Mutations in a minibinder against an HTH gntR-type protein

A methionine on an alanine-rich helix marked the binding site on the target, an HTH gntR-type domain-containing protein from Rhodospirillales. Every structure and outcome described here came from computer prediction, and none was measured.

Target sequence: MYADIPRLVFPTVLDASGGVPLRVQVREGLLAAIGDGRLPPESQLPTMRELAAHLSIDLNTVQRAYAELERLGAIETRRGRGSFVSSAPPLPDPDVRRAQTEACAAAAIAMARAQGLMPEDVARTMLEFLQGNQ

Starting binder: PSEAALRAFDRAFWRFFRDNEPEIRRYFRELFRRRRRDDDDDLDDDDLDELFDAGLYALFLLLRHLFRRASQ

Backbone model:
Amino acid sequence: MYADIPRLVFPTVLDASGGVPLRVQVREGLLAAIGDGRLPPESQLPTMRELAAHLSIDLNTVQRAYAELERLGAIETRRGRGSFVSSAPPLPDPDVRRAQTEACAAAAIAMARAQGLMPEDVARTMLEFLQGNQ
Amino acid sequence: PSEAALRAFDRAFWRFFRDNEPEIRRYFRELFRRRRRDDDDDLDDDDLDELFDAGLYALFLLLRHLFRRASQ
Repeated sequence: MYADIPRLVFPTVLDASGGVPLRVQVREGLLAAIGDGRLPPESQLPTMRELAAHLSIDLNTVQRAYAELERLGAIETRRGRGSFVSSAPPLPDPDVRRAQTEACAAAAIAMARAQGLMPEDVARTMLEFLQGNQ
Repeated sequence: PSEAALRAFDRAFWRFFRDNEPEIRRYFRELFRRRRRDDDDDLDDDDLDELFDAGLYALFLLLRHLFRRASQ
């Protein structure tokens, strides 16, 4: 499992150009994989060194992301054995899930407006893709 | 889509963001504060920037997923 991290955990290449901190990208990528079951409960994460080497980023960046994941209860560090997905990773309560959805939608609206697009048109097209209206 | 098409999508997304970053962050702050009219008016710009960073990266992952599905 943890030997194939980029193909199983990170479906996207990290952006090092400075738009979003790499720490946030690593944290959110791992949270997504935990939440959608690509990293099941109790599975072992790669070591921080393995992940940093694979992603070609600083070890400190991965350390901070893992620390944040531990504070959120998504992973547990076992002394001398590494980091593991929590046995009961927290499911977002409805208020947390709503806030996360609102932030994502607000970013989408901001991006659309900056391009001169109507956010309603973007939203309608996204729904068509998700519903499979092919 | 090919790996080259995905890399092109990734580069286009982040280039557009970098080219328009102050405008995009300003729109986000205005929209988000207006939608959250409660007594929590003491969110500072650092708190909003952290929320934006997480939201923007989540948006990137979503749009990339949709781009892959649309090309299948």

The 72-residue binder began with both of its helices against that methionine, Met111. Its first helix also reached the target loop around Gly19, and its second met a charged patch containing the target's Arg23, Arg27 and Glu28. Below, mutated residues belong to the binder and the partners they touch belong to the target.

Trial 1. Isoleucine was put in place of Phe13, tryptophan in place of Phe17, leucine in place of Arg36 and methionine in place of Arg64. The originals had touched Met111, Gly19, Glu102 and Thr12, respectively. The variant was expected to be a weaker binder. Trp17 reached Met111, but Ile13 and Leu36 held no steady contact and Met64 only grazed Thr12. Losing aromatic packing and the Glu102 salt bridge may have outweighed the gain.

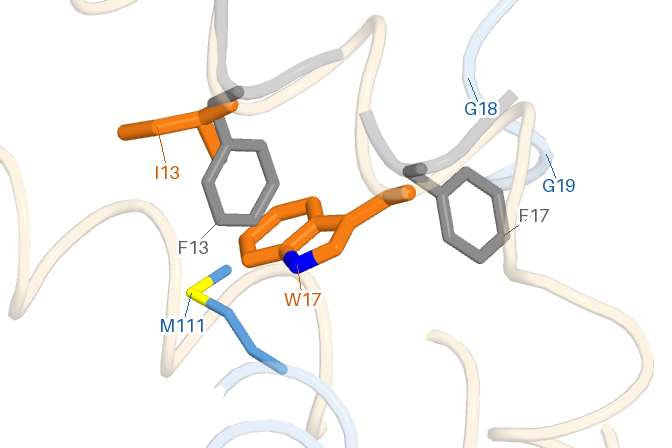
Tryptophan in place of Phe17 and isoleucine in place of Phe13 near target Gly19 and Met111, with old side chains gray, new ones orange and target residues blue. Dashes in these pictures mark polar contacts in a single prediction; a bond that most other predictions lack is treated as absent in the text.

Trial 2. The mutations were valine in place of Phe13, which lay on Met111, isoleucine in place of Leu31, which lay on Ala106 and Ile109, and proline in place of Phe52, which brushed Ala107. The modelled interaction got much weaker, and no reliable arrangement emerged. Proline, lacking a backbone hydrogen-bond donor, may have disrupted the second helix.

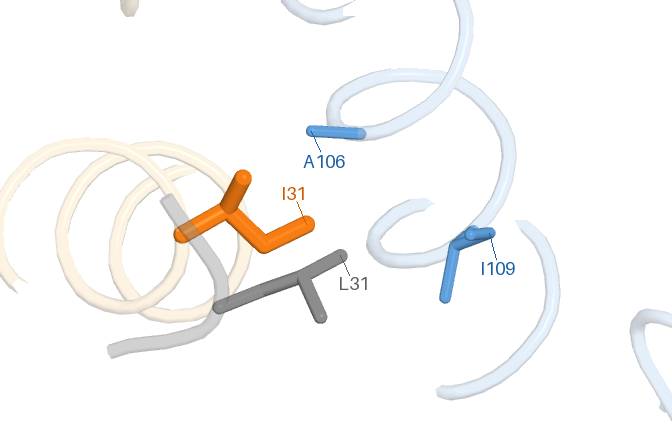
Isoleucine in place of Leu31, overlaid on the earlier pose, with target Ala106 and Ile109.

Trial 3. This variant had tryptophan in place of Phe16, which contacted Met111, Ala114 and Gln115, and isoleucine in place of Leu56, which contacted Val20 and Met111. Predicted affinity hardly moved, and the starting design was retained. Trp16 lost Ala114, Ile56 traded Met111 for Ala107, and the binder's Leu59 picked up Met111, suggesting an even exchange of nonpolar contacts.

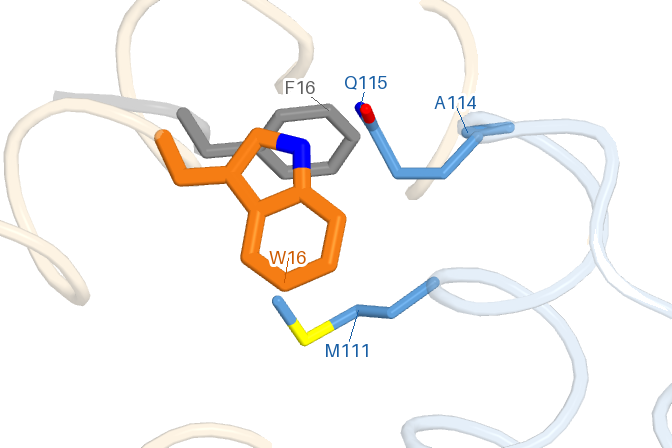
Tryptophan in place of Phe16, with target Met111, Ala114 and Gln115.

Trial 4. The second helix received aspartate in place of both Leu56 and Leu66, tryptophan in place of Tyr57 and arginine in place of Leu63. Leu56 had covered Val20 and Met111, Tyr57 Gln25 and Glu28, and Leu66 Met126, Phe129 and Leu130, while Leu63 skimmed Met126. These mutations were predicted to destabilize the complex severely. The binder could not be placed with confidence, plausibly because charges now faced nonpolar surfaces.

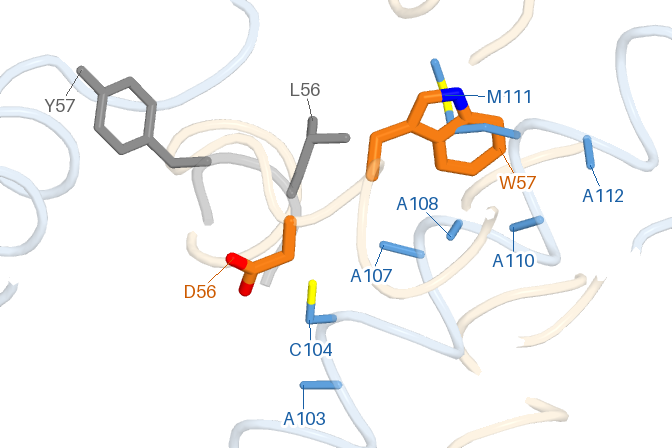
Tryptophan in place of Tyr57 and aspartate in place of Leu56, overlaid on the earlier pose, with target Ala107, Met111 and neighbors.

Trial 5. Glycine went in place of Phe16, beside Met111, Ala114 and Gln115, and aspartate in place of Glu50, which formed salt bridges with Arg23 and Arg27. The pair was expected neither to help nor to hurt, and was not kept. Asp50 preserved both bridges, whereas Gly16 made only faint contact, suggesting that the ring at 16 was dispensable.

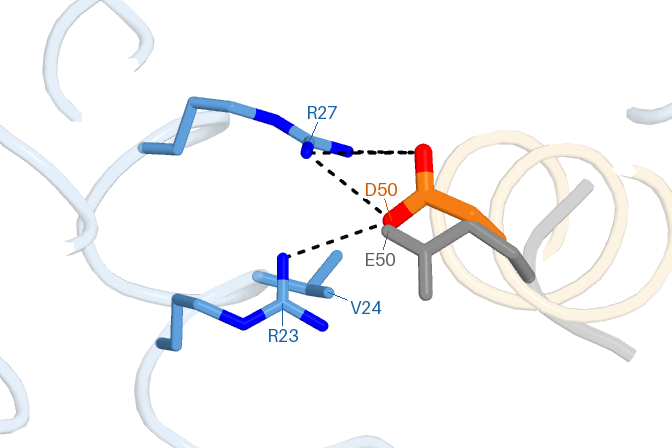
Aspartate in place of Glu50, with target Arg23, Val24 and Arg27.

Trial 6. Tyrosine was tested in place of Phe13, methionine in place of Arg25, isoleucine in place of Arg64 and asparagine in place of Leu66. The old residues had met Met111, the Gly19 backbone, Thr12 and the Met126 patch, respectively. A far weaker binder was predicted, with no dependable binding geometry. Methionine could not supply Arg25's hydrogen bond, and asparagine probably suited the oily patch poorly.

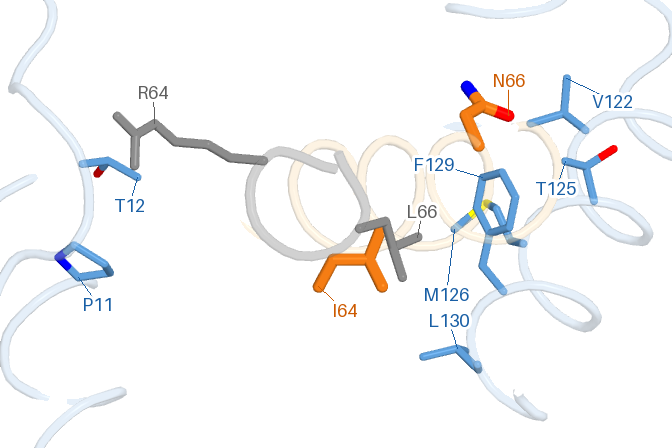
Isoleucine in place of Arg64 and asparagine in place of Leu66, overlaid on the earlier pose, with target Thr12, Met126, Phe129 and Leu130.

Trial 7. Valine in place of Ala54, which rested on Glu28, was combined with isoleucine in place of Leu56, which rested on Val20 and Met111. This was expected to enhance affinity, and the variant became the best design so far. Val54 stayed on Glu28, Ile56 met Val20 and Ala107, and the binder's Phe28 gained Ala107. Ile56 had brought no net gain in trial 3, hinting that valine's extra bulk mattered, although it was not tested alone.

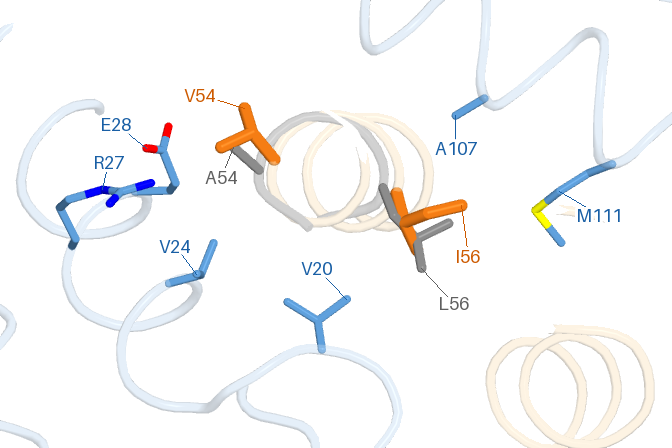
Isoleucine in place of Leu56 and valine in place of Ala54, with target Val20, Glu28 and Ala107.

Trial 8. Asparagine was placed in place of Asp10, leucine in place of Phe28, and tyrosine in place of both Ile56 and Leu59. Asp10 had grazed the target's Val13. The other three had surrounded Ala107, with Ile56 also on Val20 and Leu59 on Met111. The set was expected to hurt badly and yielded no trustworthy complex. Two large, hydroxyl-bearing rings may have crowded this nonpolar center.

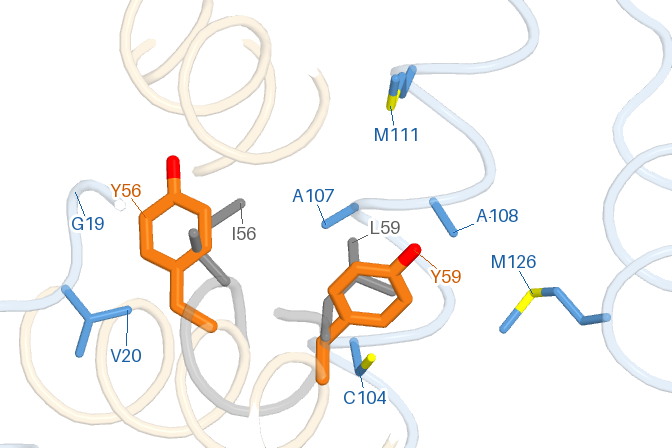
Tyrosine in place of Leu59 and Ile56, with target Val20, Ala107, Ala108 and Met111.

Trial 9. The variant carried valine in place of Ile24 (on Ala110 and Met111), isoleucine in place of Leu31 (on Ala106 and Ile109) and arginine in place of Ala58 (on Cys104). The modelled interaction got stronger, and all three were carried forward. Val24 and Ile31 kept the same partners, while Arg58 added a salt bridge to Glu28 and contact with Ala32. That charge pair was a plausible, though unisolated, source of the gain.

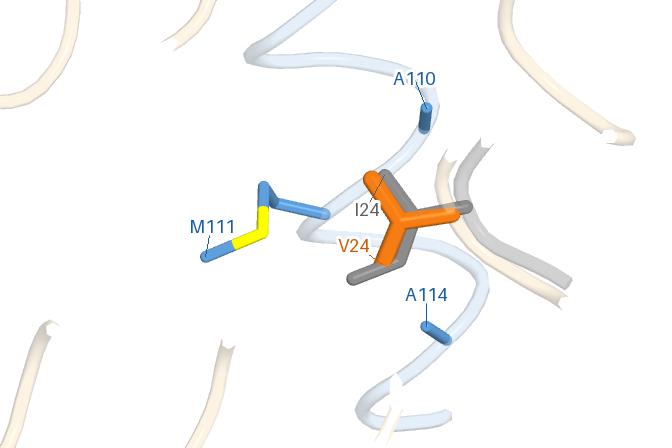
Valine in place of Ile24, with target Ala110, Met111 and Ala114.

Trial 10. Methionine was introduced in place of Leu62, which touched Met126, and leucine in place of the terminal Gln72, which had no steady partner. Expected affinity stayed about level, so neither was adopted. Met62 added Cys104 and Leu72 found Phe129, but the binder's Leu66 left the Met126 patch, perhaps cancelling those gains.

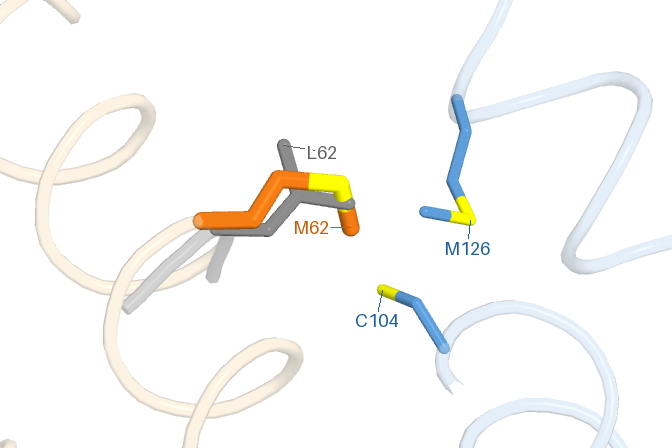
Methionine in place of Leu62, with target Cys104 and Met126.

Trial 11. Phenylalanine stood in place of Gly55, which lightly touched Ala103, Cys104 and Ala107, and asparagine in place of Tyr57, which lay across Gln25 and Glu28. Predicted affinity fell sharply, and the binder's position was uncertain. There was probably no room for a ring at 55, and asparagine offered less packing surface than tyrosine.

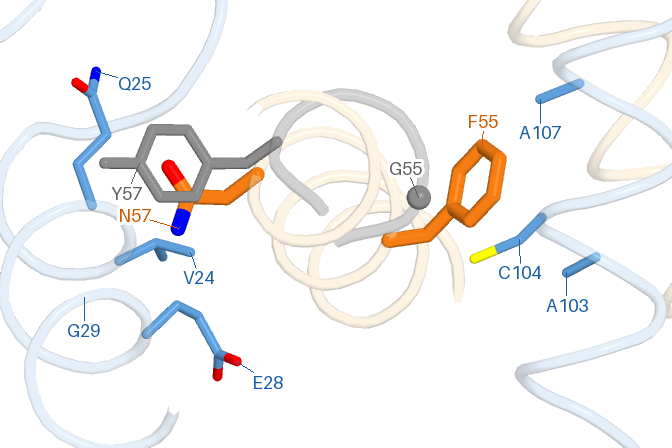
Asparagine in place of Tyr57 and phenylalanine in place of Gly55, with target Gln25, Glu28, Cys104 and Ala107.

Trial 12. Arginine was put in place of Glu21 and Gln72, neither in steady contact, aspartate in place of Tyr27 (on Ala110, Arg113 and Ala114) and phenylalanine in place of Leu59 (on Ala107, Ala108 and Met111). Together they were predicted to stabilize the complex, giving a new best design so far. Arg21 hydrogen-bonded to the Gly19 backbone, Phe59 lay on Ala108 and Met111, Asp27 kept only Ala110, and Arg72 remained free. The new bond and the ring against methionine may both have contributed.

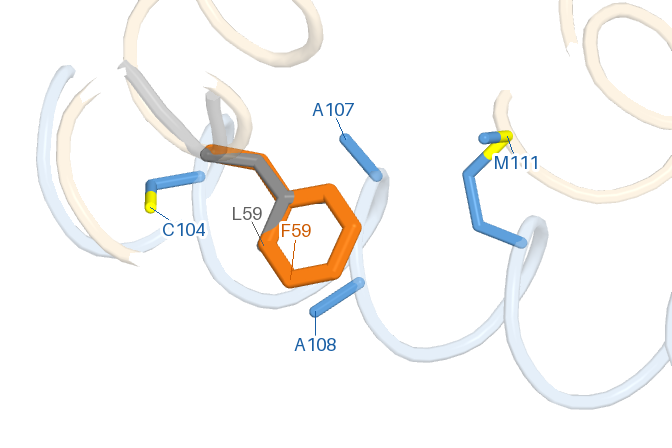
Phenylalanine in place of Leu59, with target Cys104, Ala107, Ala108 and Met111.

Trial 13. Tyrosine in place of Phe16, beside Met111, Ala114 and Gln115, was paired with lysine in place of Glu50, the partner of Arg23 and Arg27. The pair was expected to reduce affinity. Tyr16 kept the packing and added hydrogen bonds to the Ala114 and Gln115 backbone, but Lys50 lost both salt bridges. A positive charge facing two arginines was the likelier cause.

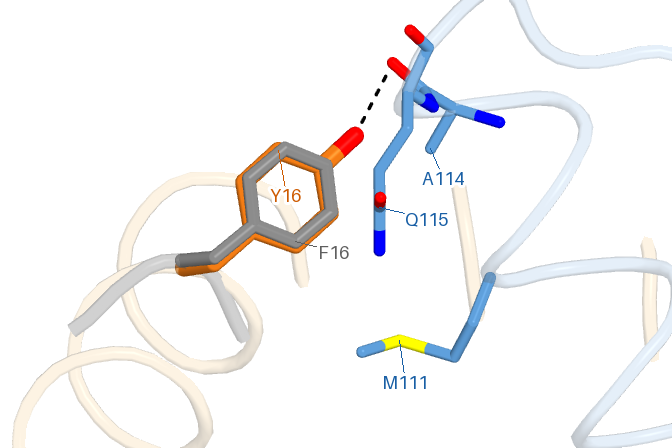
Tyrosine in place of Phe16, with target Met111, Ala114 and Gln115.

Trial 14. Glutamine went in place of the arginine-bound Glu50, and glutamate in place of Ile56, which now touched Val20, Ala107 and Met111. The variant was expected to be a much weaker binder, and no convincing complex was found. Removing an acid from a basic patch while burying another among nonpolar residues probably explained this.

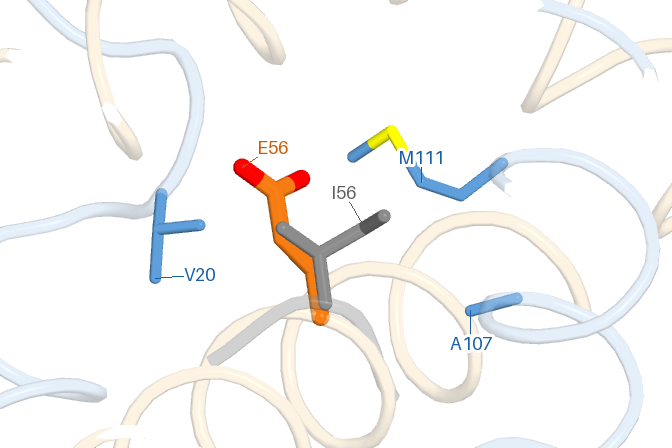
Glutamate in place of Ile56, with target Val20, Ala107 and Met111.

Trial 15. The mutations were tyrosine in place of Phe28 (on Ala103, Ala106 and Ala107), isoleucine in place of Val54 (on Glu28), phenylalanine in place of Tyr57 (on Gln25 and Glu28) and alanine in place of Leu66 (on Leu130). The modelled interaction weakened greatly. Ala66 lost contact, but the other three kept their partners, so the contacts did not explain so large a drop.

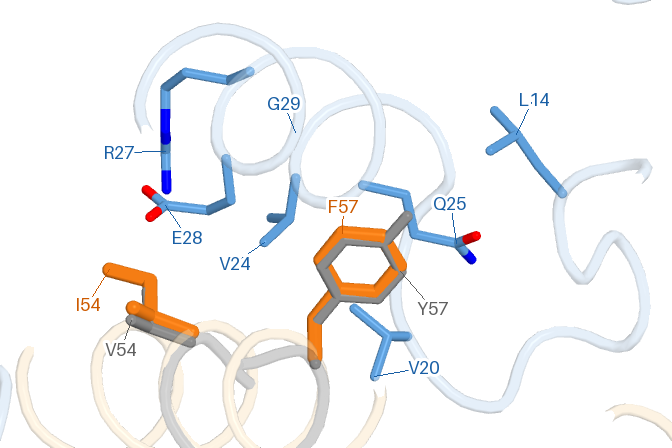
Phenylalanine in place of Tyr57 and isoleucine in place of Val54, with target Gln25 and Glu28.

Trial 16. Lysine was tested in place of both Glu50 (paired with Arg23 and Arg27) and Tyr57 (on Gln25 and Glu28), with valine in place of Ile56 (on Val20, Ala107 and Met111). Marked destabilization of the complex was predicted. Neither lysine held a partner, Val56 only brushed Ala107, and the binder shifted, losing contacts with Asp15, Gly19 and Val20. Too little probably remained to anchor the second helix.

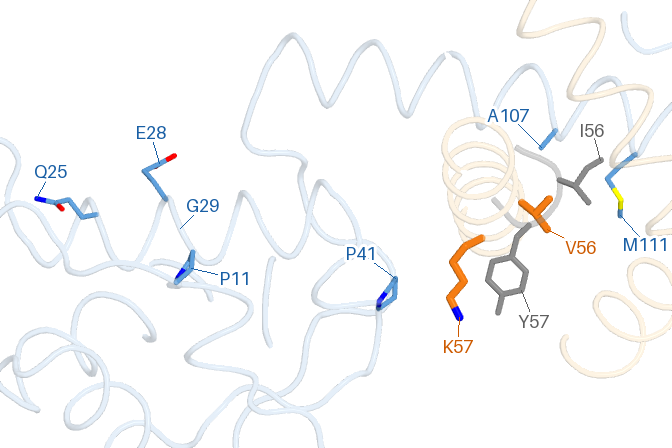
Lysine in place of Tyr57 and valine in place of Ile56, with target Gln25, Glu28, Ala107 and Met111.

Trial 17. This variant had tryptophan in place of Phe28, which covered Ala103, Ala106 and Ala107, and arginine in place of Leu61, which skimmed Glu28, Gly29 and Ala32. The mutations were expected to help, and both entered the best design so far. Trp28 kept all three alanines and hydrogen-bonded to the Ala103 backbone. The binder's Arg36 gained a salt bridge to Glu102, and its Arg58 a hydrogen bond to Gln100. Arg61 sat near the like-charged Arg38, making tryptophan the likelier contributor.

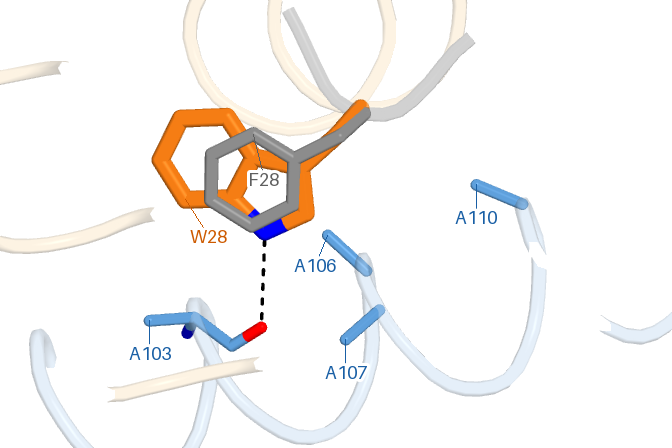
Tryptophan in place of Phe28, with target Ala103, Ala106, Ala107 and Ala110.

Trial 18. Glycine was put in place of Leu51 (grazing Ala103), glutamate in place of Asp53 (on Pro21 and the target's Val24), leucine in place of Ile56 (on Val20, Ala107 and Met111) and threonine in place of Leu66 (on Met126, Phe129 and Leu130). Affinity was expected to drop steeply. Glu53 lost Val24, Leu56 lost Ala107, and both Thr66 and the binder's Leu62 left the Met126 patch. These losses probably added up, and glycine may have loosened the helix.

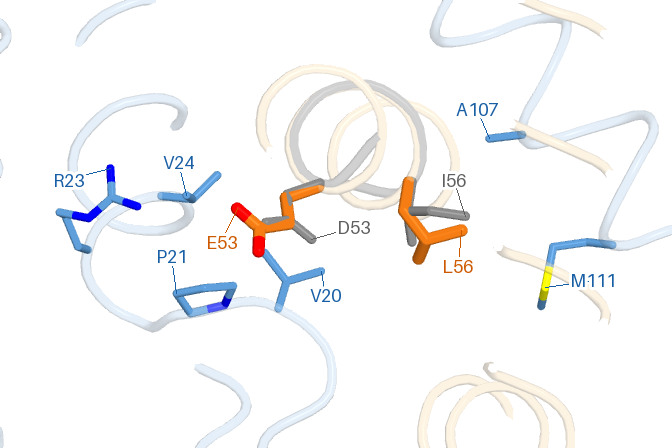
Leucine in place of Ile56 and glutamate in place of Asp53, with target Val20, Pro21, Val24, Ala107 and Met111.

Trial 19. Glutamine stood in place of Arg18 (bonded to Ser17), phenylalanine in place of Trp28 (on Ala103, Ala106 and Ala107), isoleucine in place of Phe32 (on Glu102 and Ala103) and histidine in place of Tyr57 (on Gln25 and Glu28). The modelled interaction got weaker. Gln18 and His57 kept their partners, but the Ala103 hydrogen bond vanished, Ile32 moved to Ala106, and the binder's Val54 lost Glu28. Reduced coverage around Ala103 was one possible reason.

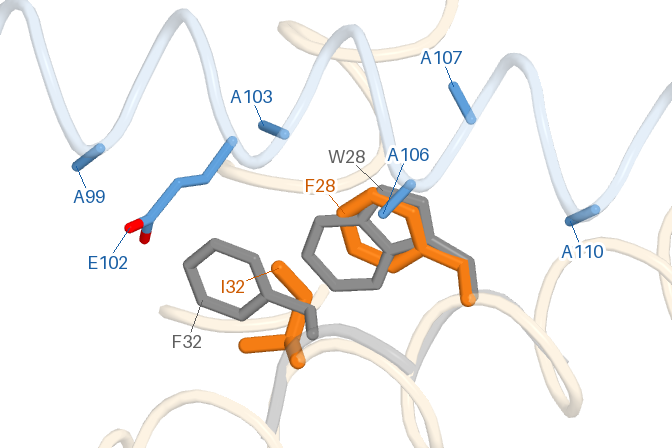
Phenylalanine in place of Trp28 and isoleucine in place of Phe32, with target Glu102, Ala103, Ala106 and Ala107.

The best design overall came from trial 17 and combined the mutations of trials 7, 9, 12 and 17. It was expected to be a far stronger binder than the start, with a confidently modelled interface.

Final binder: PSEAALRAFDRAFWRFFRDNRPEVRRDWREIFRRRRRDDDDDLDDDDLDELFDVGIYRFFRLLRHLFRRASR

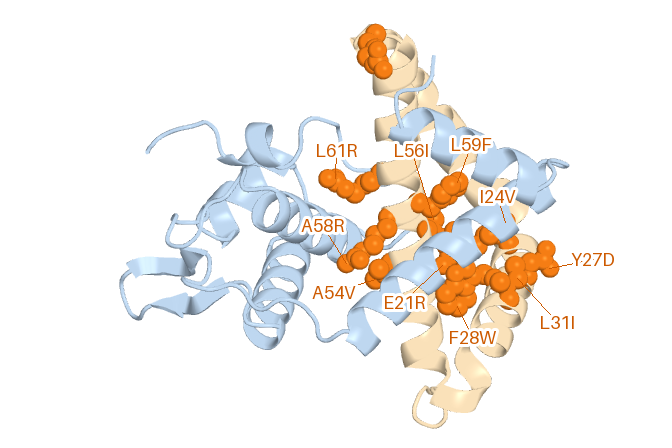
The whole final complex, with the target pale blue, the binder pale orange and side chains that differ from the start as orange spheres.

Because mutations always came in groups, preferences at single positions remained inferences. The predictions favored nonpolar cover for the target's Met111 and nearby alanines, supplied by the binder's Phe13, Trp28, Ile56 and Phe59, with Leu62 and Leu66 on the Met126 patch. Around this center they favored an acid at binder position 50 for the target's arginines, valine at 54, tyrosine at 57 and arginine at 58 against Glu28, and arginine at 21 for the Gly19 backbone. Position 16 tolerated very different sizes. The predictions disfavored variants with a charge or tyrosine at 56, lysine or glutamine at 50, a small or polar residue at 66, a ring in place of Gly55, or proline within the second helix.